Q: How does a small protein grip a site that mixes acidic and basic side chains with greasy patches and exposed backbone? The target is a polymerase nucleotidyl transferase domain-containing protein from Candidatus Gottesmanbacteria.

Target sequence: MRDIQEEAKLLAAKIVNYCRPQKIILFGSVARNEKDNDSDIDFLIVKESEKKRPFRIKEVFEALRGVERNYPLDVIVYTPSELEKRLFLGDYFIKRILTEGKVIYGQE

Starting binder, an 82-residue helical miniprotein: MSEEEKKKKEEEKAKAMLLYVRLANLMIRIQEARAEGDVKKLKRLKKRFRKLYRELKIAYVKGYISDEIAEEIKEEKKKFLN

Here is the predicted structure of the unmutated complex.
């Protein structure tokens, strides 16, 4: 059975191959290496899209169809311009992700 | 507002955004459970959704999430939980 760090890397690779995002950032307790009850893999995915956010999430899970997962995965998908806007506005949630998270695909 | 109170408010805003992330993903899981015909899983996921949605509404009233985020979840809830 894969550990959670290994699974995060595997899932990211599958998403990259299907969706071709600009960046994937692992965040949350896994990125912080915390030993708590929060076992979710959390991804911030940066990807150009004309879709509303729920449909972007659905596309990510389509990339993972048939892939065995040992840990829950939650994703949020922002376009580059949406991410830039949130950072410009001082969005503390996004700031924390970028500070505490690990870029696992794409440029830092 | 004190420096401590300002930091706590930003932490509550970040917690509220995580609730939004959980809810948005949960809606997809519910759609999948419904399509699979997994009645037991569907019931469990819907119960979790209702709990988290109540928490999101409280966060909205307290000013921790934007009107845009609250409206997005409300509209998506109407489309698939009816």
């Amino acid at each position: 059975m894969r550990d959670i760090q290994e699974e995060a890397k595997l899932l990211a690779a599958k998403i990259v191959n299907y969706c071709r995002p600009q960046k994937i950032i692992l965040f949350g307790s896994v990125a912080r290496n915390e030993k708590d009850n929060d076992s979710d893999i959390d991804f911030l995915i940066v990807k150009e899209s004309e879709k509303k956010r729920p449909f972007r999430i659905k596309e990510v899970f389509e990339a993972l169809r048939g892939v065995e997962r040992n840990y829950p995965l939650d994703v949020i998908v922002y376009t580059p311009s949406e991410l830039e806007k949130r950072l410009f506005l001082g969005d503390y949630f996004i700031k924390r992700i970028l500070t505490e998270g690990k870029v696992i695909y794409g440029q830092e | 507002m004190s420096e401590e109170e300002k930091k706590k408010k930003e932490e509550e805003k970040a917690k509220a955004m995580l609730l939004y992330v959980r809810l948005a993903n949960l809606m997809i899981r519910i759609q999948e459970a419904r399509a699979e015909g997994d009645v037991k899983k569907l019931k469990r996921l819907k119960k979790r959704f209702r709990k988290l949605y109540r928490e999101l509404k409280i966060a909205y009233v307290k000013g921790y999430i934007s009107d845009e985020i609250a409206e997005e979840i409300k509209e998506e809830k109407k489309k698939f939980l009816n």

A: It has to match charge and shape while replacing hydrogen bonds lost to water. The structures and outcomes here all come from prediction, with no binding measured.

Q: Take the best binder so far as the parent for each design. What do the edits M17G and I28V do?

A: In the binder's first helix, Met17 rests on target Phe93, and Ile28 on target Ile57 and Lys58. The pair is predicted to boost binding, and this design becomes the parent. Gly17 hardly reaches Phe93, while Val28 keeps the same partners. Less bulk may let the helix seat better, though neither edit can be credited alone.

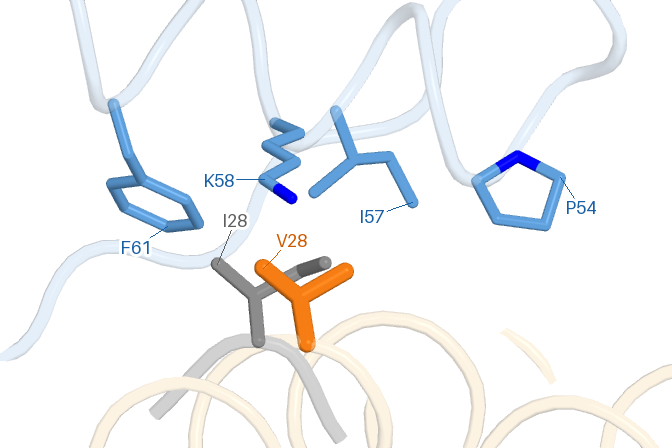
I28V beside target Pro54, Ile57, Lys58 and Phe61, with the old side chain gray, the new one orange and target residues blue. Dashes in these pictures mark polar contacts in a single prediction; only those that persist from model to model count as bonds in the text.

Q: What about R48K with F80R?

A: Arg48, in the second helix, grazes target Asp40, and Phe80, in the third, lies on target Pro54. Predicted binding is about the same, so the parent stays. Lys48 has no lasting contact and Arg80 only brushes target Pro54 and Phe55, suggesting that both positions are peripheral.

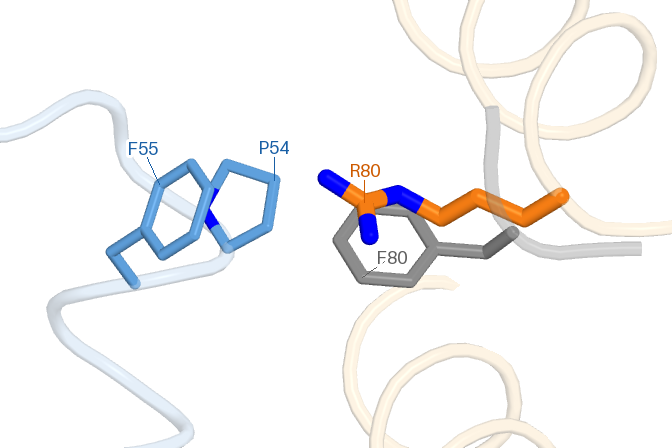
F80R with target Pro54 and Phe55.

Q: And A14N with N25F?

A: In the first helix, Ala14 touches target Arg96, while Asn25 lies against target Asp74 and hydrogen-bonds to the backbone of Val75. Predicted binding is much weaker. The binder cannot be placed reliably, so its new contacts are unknown. Phenylalanine cannot supply the amide's hydrogen bond, a plausible cause, but A14N may contribute.

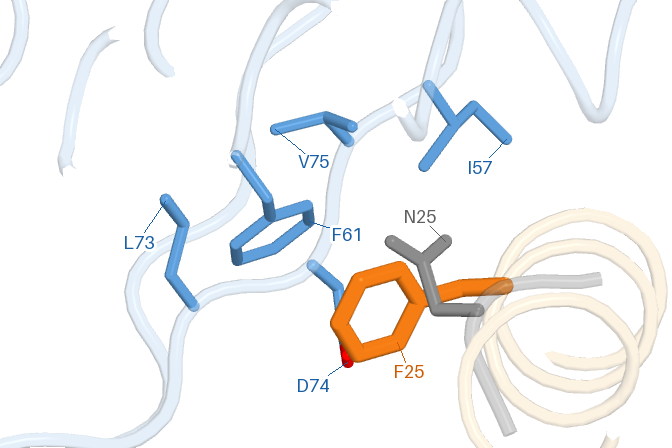
N25F among target Ile57, Phe61, Asp74 and Val75.

Q: How do V21Y and I69Q fare?

A: Val21, midway along the first helix, sits on target Ile76 and Phe93; Ile69, in the third, skims target Arg86. The design is inferior by the score. Tyr21 reaches more of the target, hydrogen-bonding to Asp42 and the Asp74 backbone, while Gln69 still skims Arg86. The added contacts do not explain the loss, though the ring may crowd the acidic patch.

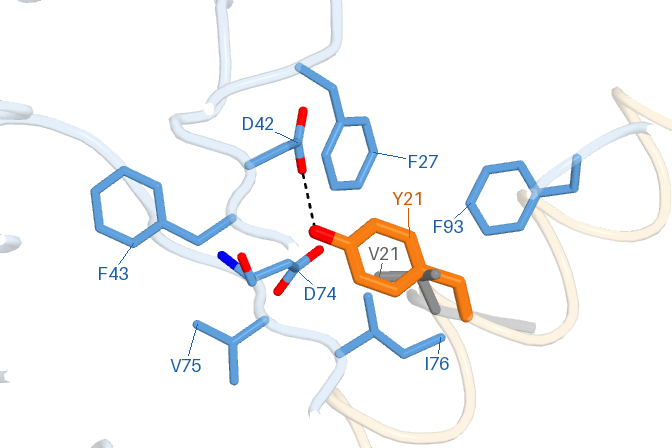
V21Y with target Phe27, Asp42, Asp74, Ile76 and Phe93.

Q: What happens with G17L and K79E?

A: Gly17 scarcely meets target Phe93, and Lys79, in the third helix, sits near the like charge of target Lys52. These edits are predicted to impair binding greatly. Yet Leu17 contacts target Tyr92 and Phe93, and Glu79 forms a salt bridge with Lys52. Both look favorable, so the cause is unclear; perhaps leucine props the helix away from its best position.

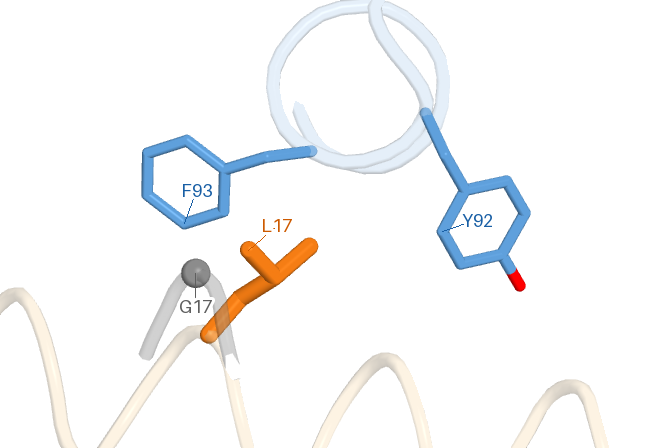
G17L next to target Tyr92 and Phe93.

Q: What of Y20S with N25L?

A: Tyr20, in the first helix, leans on target Ile76, and Asn25 bonds to the target's Val75 backbone. The design is far inferior by the score, with no dependable bound arrangement. Leucine, like phenylalanine, lacks a hydrogen-bonding side chain, which again points to Asn25 without isolating it.

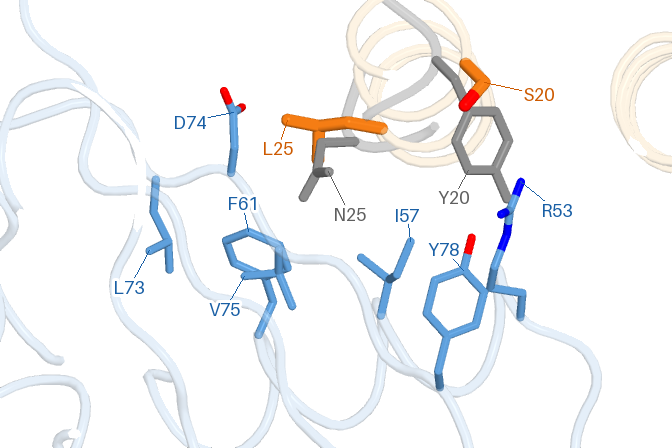
N25L and Y20S with target Arg53, Ile57, Asp74, Val75 and Tyr78.

Q: And G17V with R29H?

A: Gly17 is just within reach of target Phe93. Arg29, further along that helix, forms a salt bridge with target Asp74 and hydrogen-bonds to the Leu73 backbone, despite target Arg69 nearby. The pair is predicted to diminish binding sharply. His29 trades those polar links for contact with target Phe61, Val17 presses on Phe93, and binder Val21 leaves target Ile76. Lost charge pairing and a displaced helix could both matter.

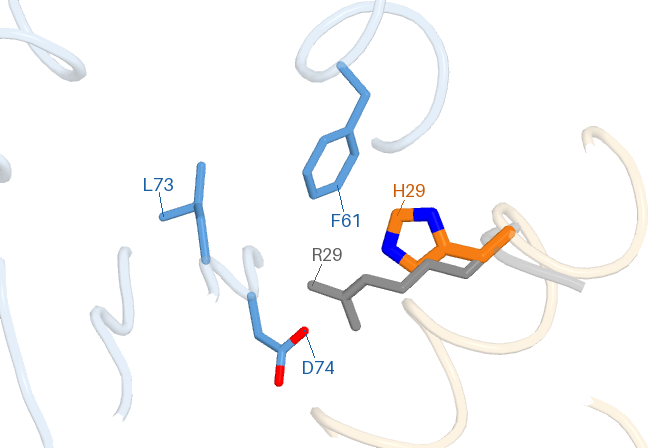
R29H near target Phe61, Leu73 and Asp74.

Q: What do G17Y and L18Y do?

A: Both parent residues lightly touch target Phe93, and Leu18 also grazes Phe27. Predicted binding is far weaker. Both tyrosines lie on Phe93, with Tyr17 hydrogen-bonding to target Tyr78 and Tyr18 reaching target Phe27 and Gly28. These contacts offer no clear explanation, but the rings may be too large for this stretch.

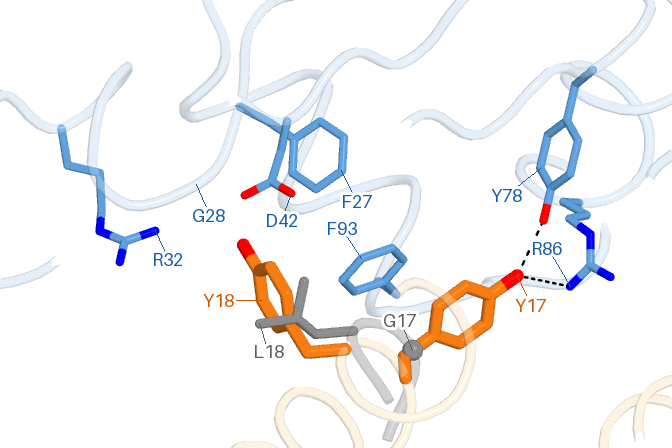
L18Y and G17Y among target Phe27, Gly28, Tyr78 and Phe93.

Q: How about V21F with F80L?

A: Val21 rests on target Ile76 and Phe93, and Phe80 on target Pro54. The edits are predicted to impair binding. Phe21 spreads onto target Phe27, Asp42, Asp74 and Val75, binder Arg22 loses its snug fit against Asp74, and Leu80 has no stable partner. As with tyrosine, a ring at position 21 may intrude on the acidic patch.

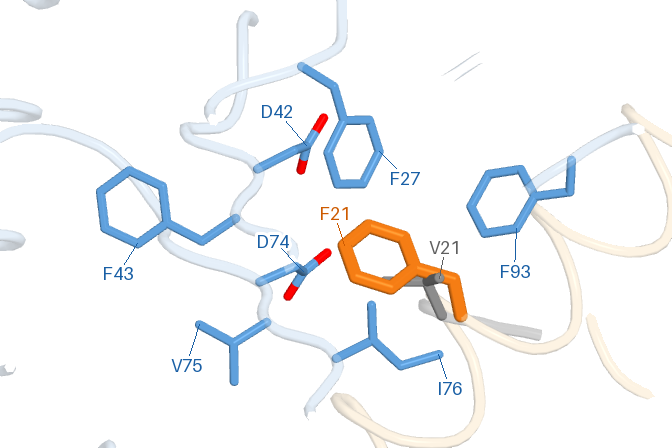
V21F with target Phe27, Asp42, Asp74, Ile76 and Phe93.

Q: What comes of R22M and E76R?

A: Arg22, in the first helix, forms salt bridges with target Asp40, Asp42 and Asp74. Glu76, in the third, touches target Pro54. Predicted binding is much weaker, and the binder's placement becomes uncertain. Methionine cannot balance the aspartates, and Arg76 would bring positive charge toward a basic target helix. Either could be responsible.

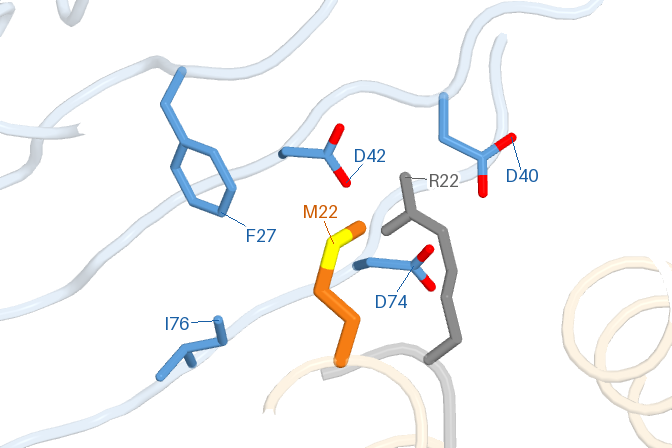
R22M facing target Asp40, Asp42 and Asp74.

Q: And G17P with E76N?

A: Gly17 has only a glancing contact with target Phe93, and Glu76 lies against target Pro54. By the score, this design is inferior. Pro17 settles on Phe93, Asn76 hardly meets Pro54, and binder Glu10 and Glu11 lose their links to target Tyr92 and Arg96. Proline may distort the first helix, though its effect is not isolated.

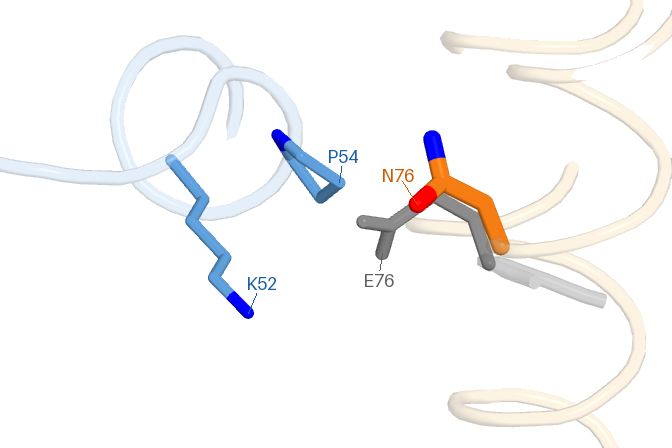
E76N beside target Lys52 and Pro54.

Q: What about E10K and A14R?

A: Early in the first helix, Glu10 touches target Tyr92 and Ala14 touches target Arg96. Predicted binding is essentially unchanged. The new residues keep those partners, although Arg14 puts like charges together and binder Glu11 loses its salt bridge to Arg96. Water may screen the charges at this end.

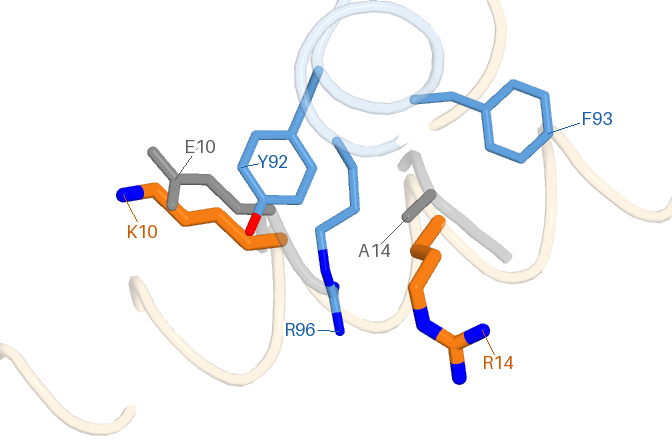
A14R and E10K with target Tyr92, Phe93 and Arg96.

Q: How does R48K do alongside E68Q?

A: Arg48 skims target Asp40, while Glu68, in the third helix, pairs with target Arg86. The design is about level with the parent by the score. Lys48 holds no contact, Gln68 brushes target Leu89, and binder Glu76 gains a salt bridge to target Arg53, possibly offsetting the one lost.

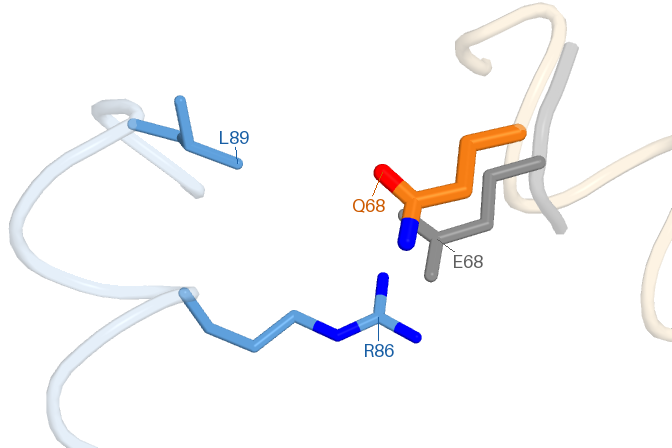
E68Q near target Arg86 and Leu89.

Q: What do A24V and E72Q change?

A: Ala24, in the first helix, just reaches target Ile57, and Glu72, in the third, forms a salt bridge with target Arg53. Predicted binding holds roughly steady. Val24 fits against target Pro54 and Ile57, and Gln72 largely lets go of Arg53. Binder Glu76 takes up that pairing, which may compensate.

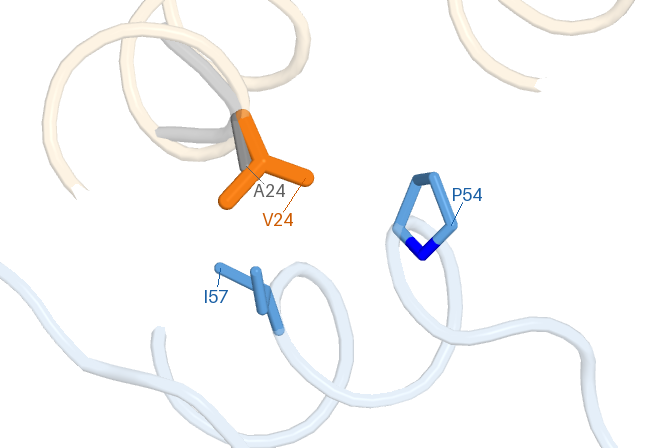
A24V with target Pro54 and Ile57.

Q: And E10K with I69R?

A: Glu10 lies on target Tyr92, and Ile69 grazes target Arg86. The score shows little difference, so the parent still carries only M17G and I28V. Lys10 stays on Tyr92. Binder Arg69 hydrogen-bonds to target Tyr78 and pairs with Asp91, but repulsion from Arg86 may cancel the benefit.

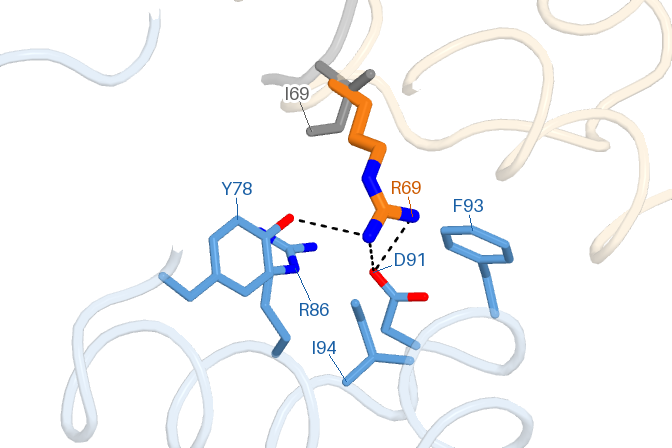
I69R among target Tyr78, Arg86 and Asp91.

Q: What happens with Y20S and A24E?

A: Tyr20 rests on target Ile76, and Ala24 scarcely meets target Ile57. The pair is predicted to improve binding and is carried into the new parent. Ser20 makes no lasting contact, Glu24 forms a salt bridge with target Arg53, and binder Asn25 and Arg29 gain contact with target Phe61. The charge pair probably helps, perhaps with serine making room. Serine's presence here also suggests that N25L drove the earlier loss with Y20S.

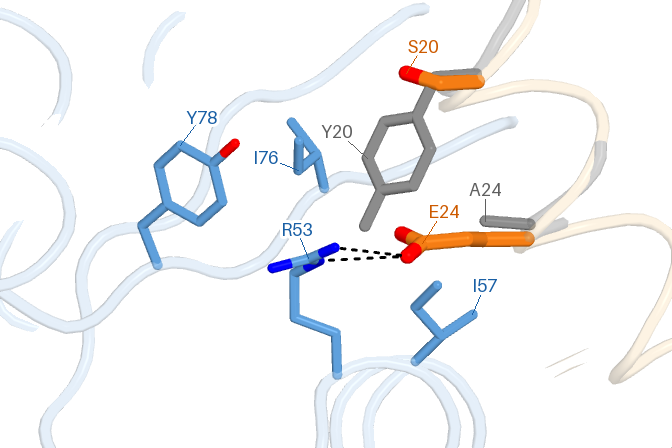
A24E and Y20S with target Arg53, Ile57, Ile76 and Tyr78.

Q: How do A14L and E76Y fare?

A: Ala14 touches target Arg96, and Glu76 now pairs with target Arg53 while lying on Pro54. Predicted binding is much the same, and the parent is kept. Leu14 adds contact with target Tyr92 and Phe93, while Tyr76 lies on Arg53 and Pro54 without the salt bridge. Extra nonpolar contact may balance the lost charge pair.

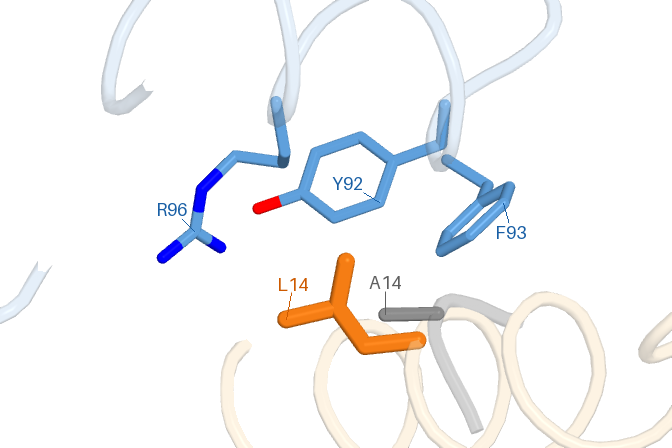
A14L beside target Tyr92, Phe93 and Arg96.

Q: Which design is best overall?

A: The one carrying M17G, Y20S, A24E and I28V. It is far superior to the start by the score, and its interface is predicted with confidence.

Final sequence: MSEEEKKKKEEEKAKAGLLSVRLENLMVRIQEARAEGDVKKLKRLKKRFRKLYRELKIAYVKGYISDEIAEEIKEEKKKFLN

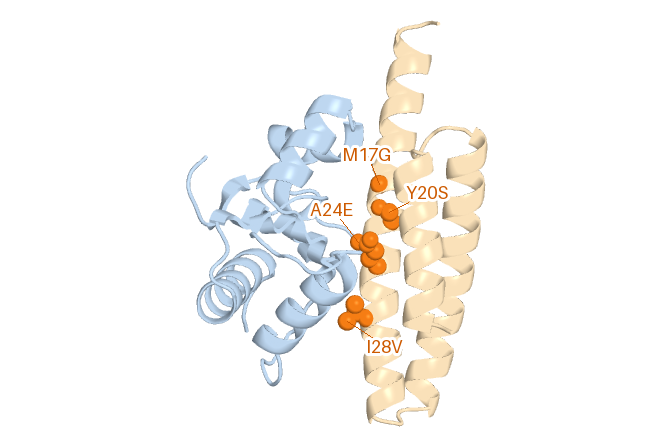
The whole final complex, with the target pale blue, the binder pale orange and side chains that differ from the start as orange spheres.

Q: So what does this target want from a binder?

A: The predictions favor a first helix with polar anchors: Arg22 for target Asp40, Asp42 and Asp74, Asn25 for the target's Val75 backbone, and Arg29 for target Asp74 and the Leu73 backbone. Every design replacing one of these has much weaker predicted binding, although each includes another edit. They also favor acidic side chains around target Arg53, supplied by binder Glu24, Glu72 and Glu76.

Around those anchors, the favored binder residues are compact: Gly17, Ser20 together with Glu24, Val21 on target Ile76 and Phe93, and Val28 against target Ile57 and Phe61. Binder positions 10, 48 and 68 appear tolerant. The predictions argue against anything larger than glycine at 17, aromatic rings at 21 and greasy replacements for the polar anchors, and they give no reason to add bulk merely to gain contacts.